An asparagine sits on a loop of the bacterial chemotaxis protein CheW, with a proline just before it and another close behind. That loop, along with neighboring strands and loops, is the target of an 89-residue helical minibinder. All structures and outcomes here are computed rather than measured, and each gain or loss in binding reflects how a structure prediction model rates the interface.

The CheW sequence: MNANVENNKQYVIFKLEDEFYGVPITFVETIEKVTEITRVPNSPHYVKGVINLRGEVVPVIDLRRRFQFQDKELTEESRIIVLALEDINVGFLVEGSSEVLTIEPDDIDKTTNFVNSFDDDYISGIGKVKDRMIIIVNIYKILGIEAN

The starting binder: SESEAEKLEKMLKVLEEIIEEYFEGNDEDDDEAEEKSARKLLAAFYLLFFFAGFSPEAIRKAMERLTKLAEKYRERKREERRRRRRRRQ

Modelled complex:
């Protein structure tokens, strides 16, 4: 009971373009090093392909492309954050991820607005922890699906 | 330029190969566990078509084809297990 309430304040932190982002830990199943990604033809440019995760096929979203950043080569620090959403698993390909932080709701500023950016819909707020700024993402908007 | 049907067929061919590889590497003997894993596989494929923006009707037809193929491979695995049991007996 109480552990679930505390988990709602915890975020897996990941890196893109020298900025730190957060996704609620309750959605995160695992974080994997990048393995061979099988390309699927005619998928949209932000779908990197699929991976085989211990016998499960997981589609992988290239978050750099989803946020319309320029392409960048994968490194040894690159990670796939595997999310569990109801009946589906999906991976976010990110430039790095090694932290979990607690962010109090009062420390999240939801009035921040990137009005001139296509990816403003993908951001639900800005969290502040120990003088660090964490960009909280909206998973459903990134995937283009509705929350039920 | 490539038609929506041609784009869909190219995608289907890759996904059909993934189905084959999935079942070649899958040694699950439990029918209920195999069913659950197959559903997850097909759900991942549905999501890929969704991301690609195909119409609901195109997705439905593609998923029918993939589901039938997955069922074909599941039946082959059941028959293979039955033959192994007979040879050992």
């Amino acid at each position: 009971m109480n552990a679930n309430v505390e988990n709602n304040k915890q975020y897996v932190i990941f890196k893109l373009e020298d900025e730190f982002y957060g996704v609620p830990i309750t959605f995160v199943e695992t974080i994997e090093k990048v393995t061979e990604i099988t390309r699927v033809p005619n998928s949209p440019h932000y779908v990197k392909g699929v991976i085989n995760l211990r016998g499960e096929v997981v589609p992988v979203i290239d978050l750099r492309r989803r946020f319309q950043f320029q392409d960048k080569e994968l490194t040894e620090e690159s990670r796939i954050i595997v999310l569990a959403l109801e009946d589906i698993n999906v991976g976010f390909l990110v430039e790095g991820s090694s932290e979990v932080l607690t962010i109090e709701p009062d420390d999240i500023d939801k009035t921040t607005n990137f009005v001139n950016s296509f990816d403003d819909d993908y951001i639900s707020g800005i969290g502040k922890v120990k003088d660090r700024m964490i960009i909280i993402v909206n998973i459903y908007k990134i995937l283009g699906i509705e929350a039920n | 330029s490539e038609s929506e049907a041609e784009k869909l067929e190219k995608m289907l061919k890759v996904l059909e190969e993934i189905i084959e590889e999935y079942f070649e590497g899958n040694d699950e003997d439990d029918d209920e566990a195999e069913e659950k894993s197959a559903r997850k596989l097909l759900a991942a494929f549905y999501l890929l078509f969704f991301f690609a923006g195909f119409s609901p009707e195109a997705i439905r037809k593609a998923m029918e084809r993939l589901t039938k193929l997955a069922e074909k491979y599941r039946e082959r695995k059941r028959e293979e297990r039955r033959r192994r049991r007979r040879r050992r007996q």

At the start, the binder's first helix sets K7 against target N42, M11 against V40, V14 against P41 and Y22 against G55. Its second helix brings L41, A44 and L48 onto the target's strands, while F50 and F51 reach the nearby loops. Each candidate is built on the baseline, the best design so far, and compared with it.

## Candidate 1: K40R and Y73L

With K40R and Y73L, the variant is predicted to bind more strongly than the starting design. On helix 2, K40 only grazes target E56, whereas arginine forms a salt bridge with it and rests against target D87 and N89. Binder R39 also gains a salt bridge to D87. Position 73, on helix 3, has no stable contact either way, so the acidic patch is the likelier source of the gain. Both changes are kept.

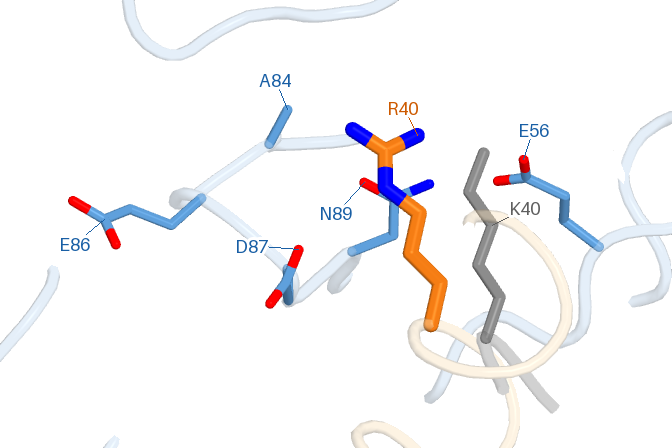
K40R, with the old side chain in gray, the new one in orange and target residues, including E56, D87 and N89, in blue. Each close-up shows one of several predicted models, with close polar atoms joined by dashes; the text follows the consensus of the predictions, so the two can differ.

## Candidate 2: K10E and F51L

The K10E and F51L changes enhance predicted affinity. On helix 1, E10 turns the lysine's glancing approach into packing on target P41 and a hydrogen bond to N42. On helix 2, L51 keeps target P44 but gives up the phenylalanine's contacts with V47, I61 and L143. Binder R39 loses its salt bridge, and binder L48 leaves target V50. The firmer hold on the loop may outweigh these losses, though neither change is tested alone. Both carry forward.

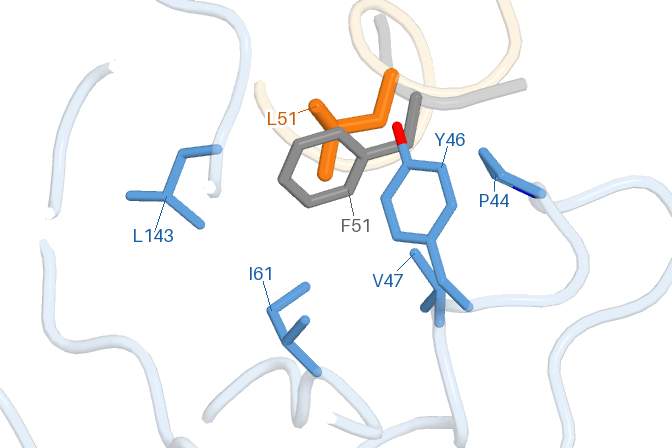
F51L beside target P44, V47, I61 and L143.

## Candidate 3: A44T

A44T makes the binder stickier toward CheW in the model. This helix 2 position rests on target P59 before and after, while binder L48 loses its own contact with that proline. Threonine's larger, branched side chain may fit the ring more snugly, though the contacts alone do not explain the gain. T44 joins the baseline.

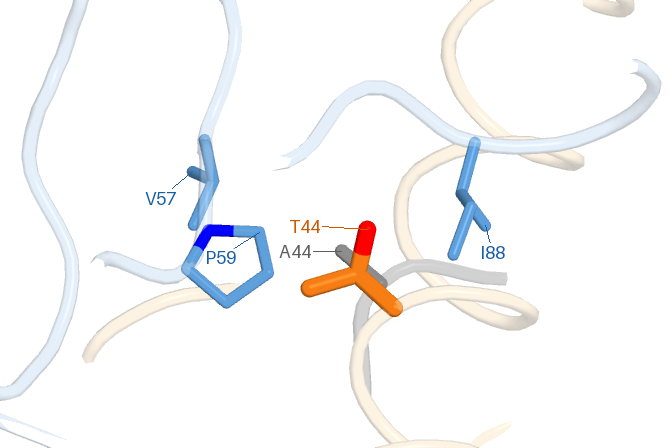
A44T with target V57, P59 and I88.

## Candidate 4: R40F and L51K

Together, R40F and L51K appear highly detrimental to predicted binding. F40 lies against target D87 and I88 but cannot replace arginine's salt bridge to E56. K51 trades packing on target P44 for a hydrogen bond to the backbone of G144. Binder F50 also loses target I145, although binder M11 and L48 gain packing. Removing a paired charge while adding one near nonpolar surface plausibly explains the drop. Neither change is kept.

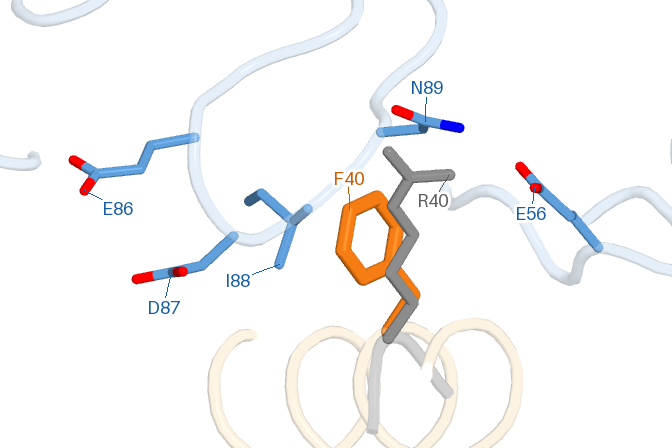
R40F among target E56, D87, I88 and N89.

## Candidate 5: F50S and A52T

From F50S and A52T, no real effect on affinity is expected. Serine gives up the phenylalanine's packing on target I145, and position 52 only skims target N42, S43 and P44 as either alanine or threonine. The ring at binder position 50 therefore seems to contribute little. The baseline stays as it is.

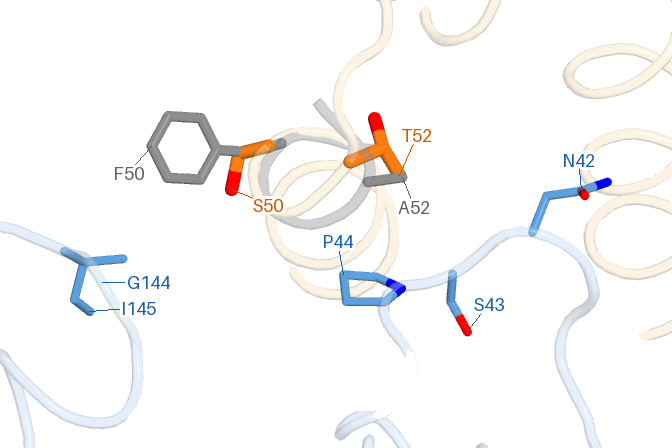
A52T and F50S with target N42, S43, P44, G144 and I145.

## Candidate 6: A43W and L47I

The variant carrying A43W and L47I is predicted to bind less strongly than the baseline. Tryptophan settles against target D87 and I88, which alanine hardly reaches, while binder position 47 switches from target I88 to I145. A bulky ring may sit poorly beside the aspartate, or isoleucine's early branch may suit this part of helix 2 less well. The causes cannot be separated, and both changes are dropped.

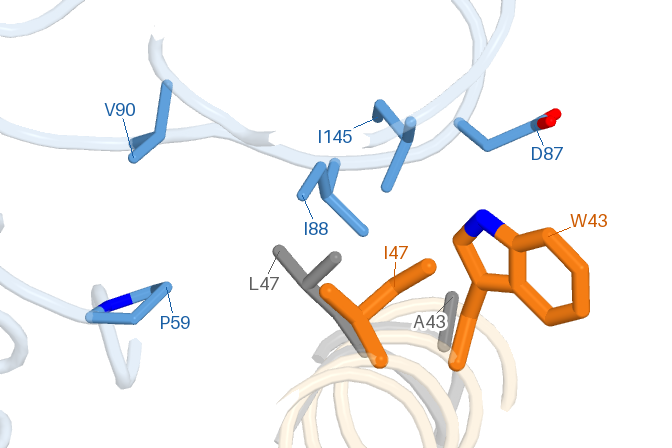
L47I and A43W near target P59, D87, I88, V90 and I145.

## Candidate 7: L47F and A70V

L47F and A70V raise the computed affinity. Where leucine leans on target I88, phenylalanine spans a hydrophobic pocket lined by P59, I88, V90, L143 and I145. Binder R40 picks up target I88, and binder F50 releases I145. Position 70, on helix 3, has no lasting contact before or after, so burial of the broad aromatic ring is the probable explanation. Both changes enter the baseline.

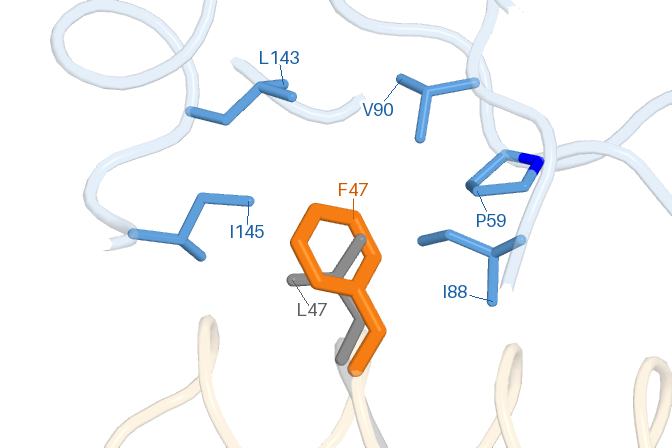
L47F with target P59, I88, V90, L143 and I145.

## Candidate 8: E10I and I18T

E10I and I18T leave the modelled binder less sticky toward CheW. I10 still touches target P41, but its hydrocarbon side chain cannot hydrogen bond to N42. Farther along helix 1, I18 sits against target V57, whereas the smaller, more polar threonine merely brushes T38, V50 and V57. Either loss could account for the decline, and neither change is retained.

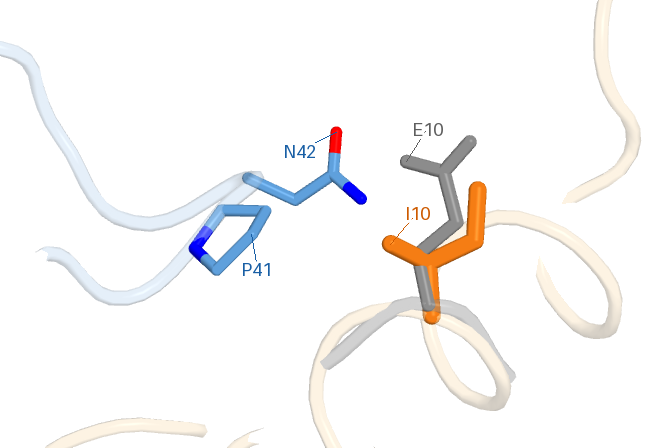
E10I next to target P41 and N42.

## Candidate 9: K13E and T44S

K13E with T44S appears harmful to predicted binding. Position 13, on helix 1, makes no steady contact with either charge. S44 still meets target P59, and binder L48 returns to that proline, so the contacts offer no obvious cause. Serine and alanine both lack threonine's branching methyl group, which hints that it matters, although the charge reversal could also contribute. The baseline is unchanged.

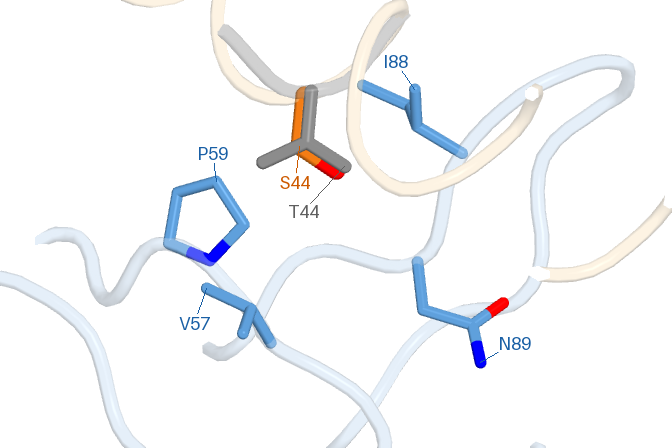
T44S with target V57, P59, I88 and N89.

## Candidate 10: E2L and Y22L

The expected effect of E2L and Y22L on affinity is beneficial. On helix 1, tyrosine rests on target G55, while leucine covers both G55 and V57, and binder I18 loses its contact with that valine. Position 2, in the opening loop, goes from grazing target N42 to no stable contact. A better aliphatic fit at position 22 is thus the more plausible reason. Both changes are kept.

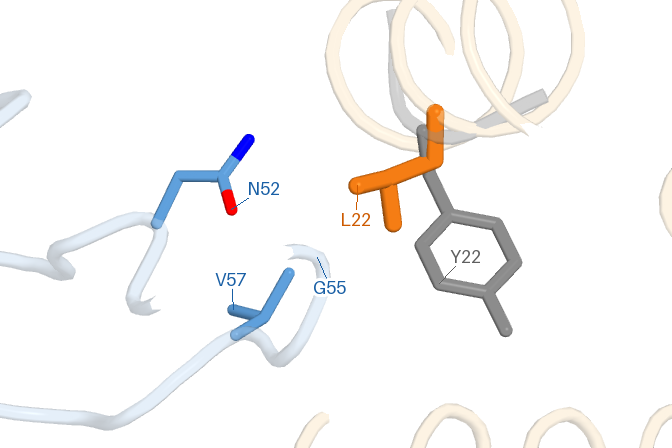
Y22L beside target N52, G55 and V57.

## Candidate 11: E28V and F50Y

With E28V and F50Y, the variant is predicted to bind about as strongly as the baseline. Position 28 lies in a binder loop and does not steadily engage CheW in either form. Position 50 barely reaches target G144 and I145 with either ring. The interface looks much the same, and neither change is adopted.

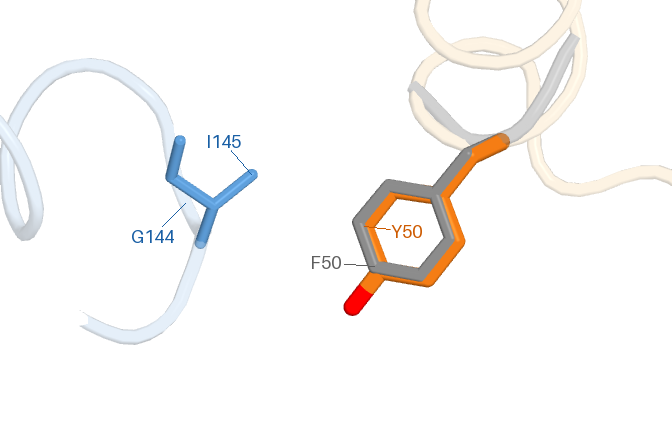
F50Y near target G144 and I145.

## Candidate 12: F50Y

On its own, F50Y is neutral for predicted affinity. This time the tyrosine forms a hydrogen bond to the backbone of target G144, where phenylalanine makes only faint contact. A bond at the rim of an interface competes with water, which may be why it earns nothing. The baseline keeps F50.

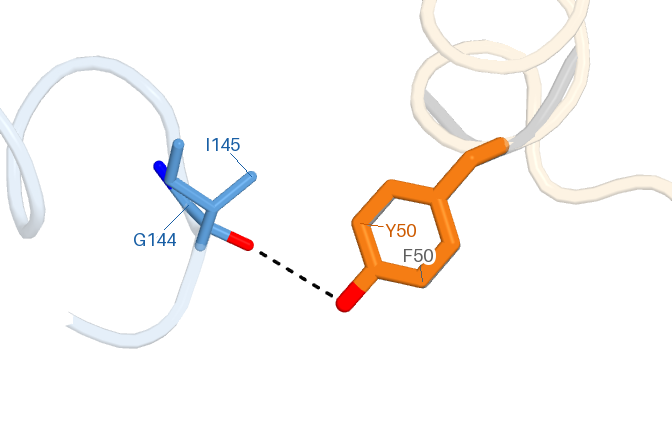
F50Y as a single change, with target G144 and I145.

## Candidate 13: K7N and L48K

K7N and L48K render the binder far less sticky in the prediction. In the baseline, K7 lies against target N42 and makes a backbone hydrogen bond with it, while L48 lightly touches target V47, V50 and P59. The variant cannot be placed reliably, so its contacts are unknown. Lysine at 48 would probably push a charge into nonpolar surroundings, and N7 may also loosen the hold on the loop. Both are discarded.

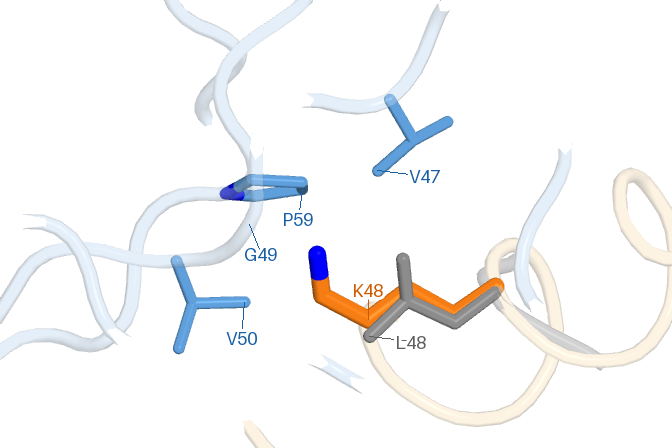
L48K, with the variant laid onto the baseline's pose, near target V47, G49, V50 and P59.

## Candidate 14: K36E

K36E appears inconsequential for modelled binding. Neither side chain at this helix 2 position makes a lasting contact with CheW. Binder R39 regains its salt bridge to target D87 and binder L48 meets target P59, a reminder that added contacts need not bring a gain. K36 stays.

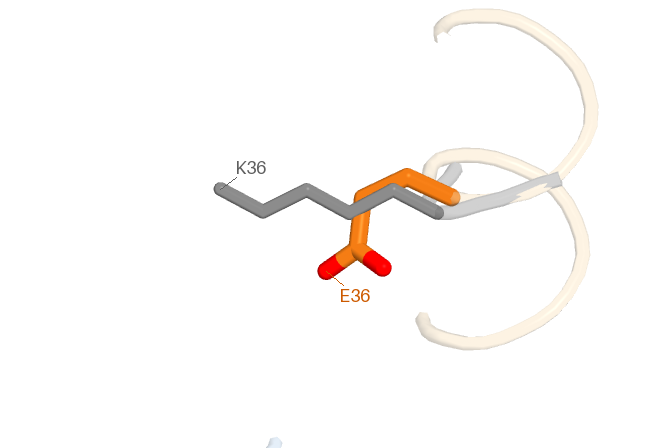
K36E, with no target residue close enough to be drawn.

## Candidate 15: M11Q

For M11Q, essentially no effect on affinity is expected. Glutamine preserves methionine's packing on target V40 and adds a hydrogen bond from helix 1 to the backbone of target P41. The cost of stripping water from the amide may cancel what the bond supplies. The baseline retains M11.

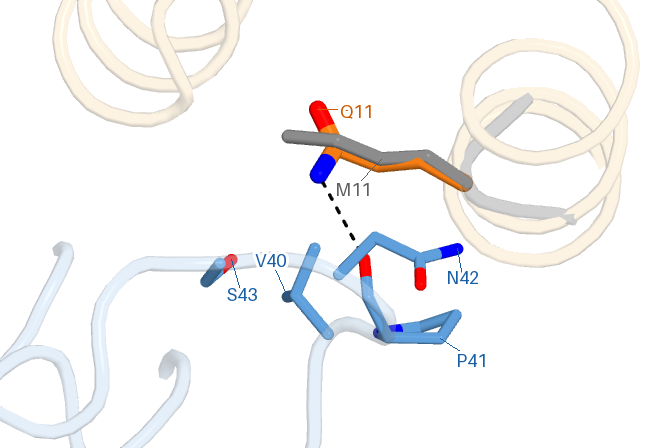
M11Q alongside target V40, P41, N42 and S43.

## Candidate 16: E10Y and L41Q

The E10Y and L41Q variant is predicted to bind less strongly than the baseline. Y10 rests on target P41 but loses glutamate's hydrogen bond to N42. On helix 2, Q41 keeps leucine's contact with target V57, bonds to its backbone and touches E56. Binder A43 gains target D87, while binder R40 loses a hydrogen bond to target N89. The lost bonds, or a polar amide against valine, may be responsible. Neither change is kept.

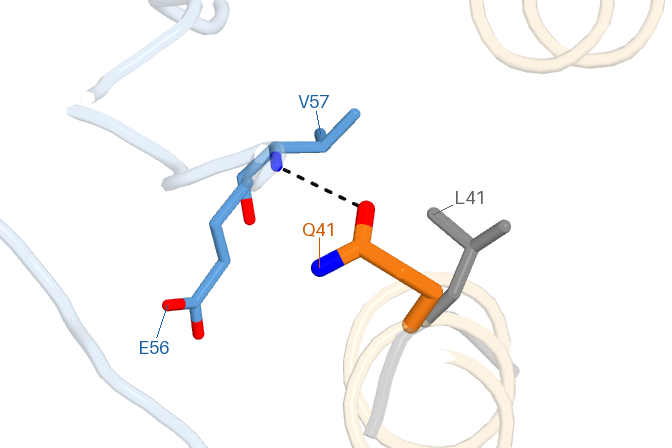
L41Q with target E56 and V57.

## What CheW wants from a binder

The best design is candidate 10, which is predicted to bind far more strongly than the start and has a confidently modelled interface. It carries E2L, K10E, Y22L, K40R, A44T, L47F, F51L, A70V and Y73L.

The final sequence: SLSEAEKLEEMLKVLEEIIEELFEGNDEDDDEAEEKSARRLLATFYFLFFLAGFSPEAIRKAMERLTKLVEKLRERKREERRRRRRRRQ

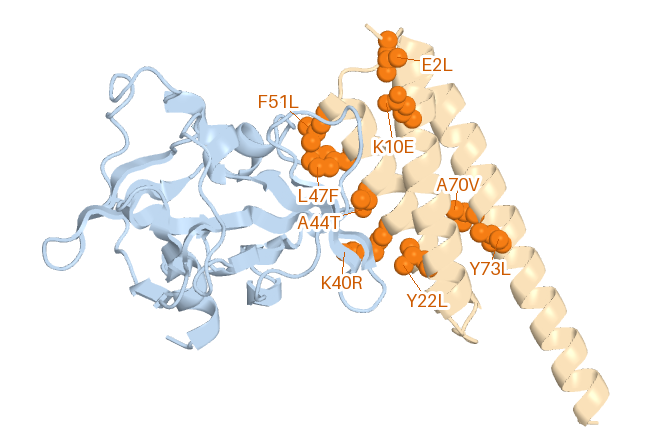
The final complex, with CheW in pale blue, the binder in pale orange and the side chains that differ from the start as orange spheres.

The predictions favor a hydrophobic center with polar anchors on either side. On helix 2, that means phenylalanine at 47 for the pocket around target I88, V90 and L143, threonine at 44 against target P59, and leucines at 41 and 51 on target V57 and P44. Arginine at 40 pairs with target E56 and N89.

On helix 1, they favor K7 and E10 holding target N42, with M11, V14 and L15 covering target V40 and P41, and leucine at 22 over target G55 and V57. Among the retained changes, only A44T is tested alone, so the other preferences are inferences. Binder position 50 seems tolerant, and position 11 accepts glutamine.

The predictions lean against variants that give up the E56 salt bridge or the hydrogen bond from position 10 to N42, or that put smaller or more polar side chains against the target's strands. The largest predicted losses both involve a new lysine facing nonpolar surface, at binder position 48 or 51, so those sites look best left hydrophobic.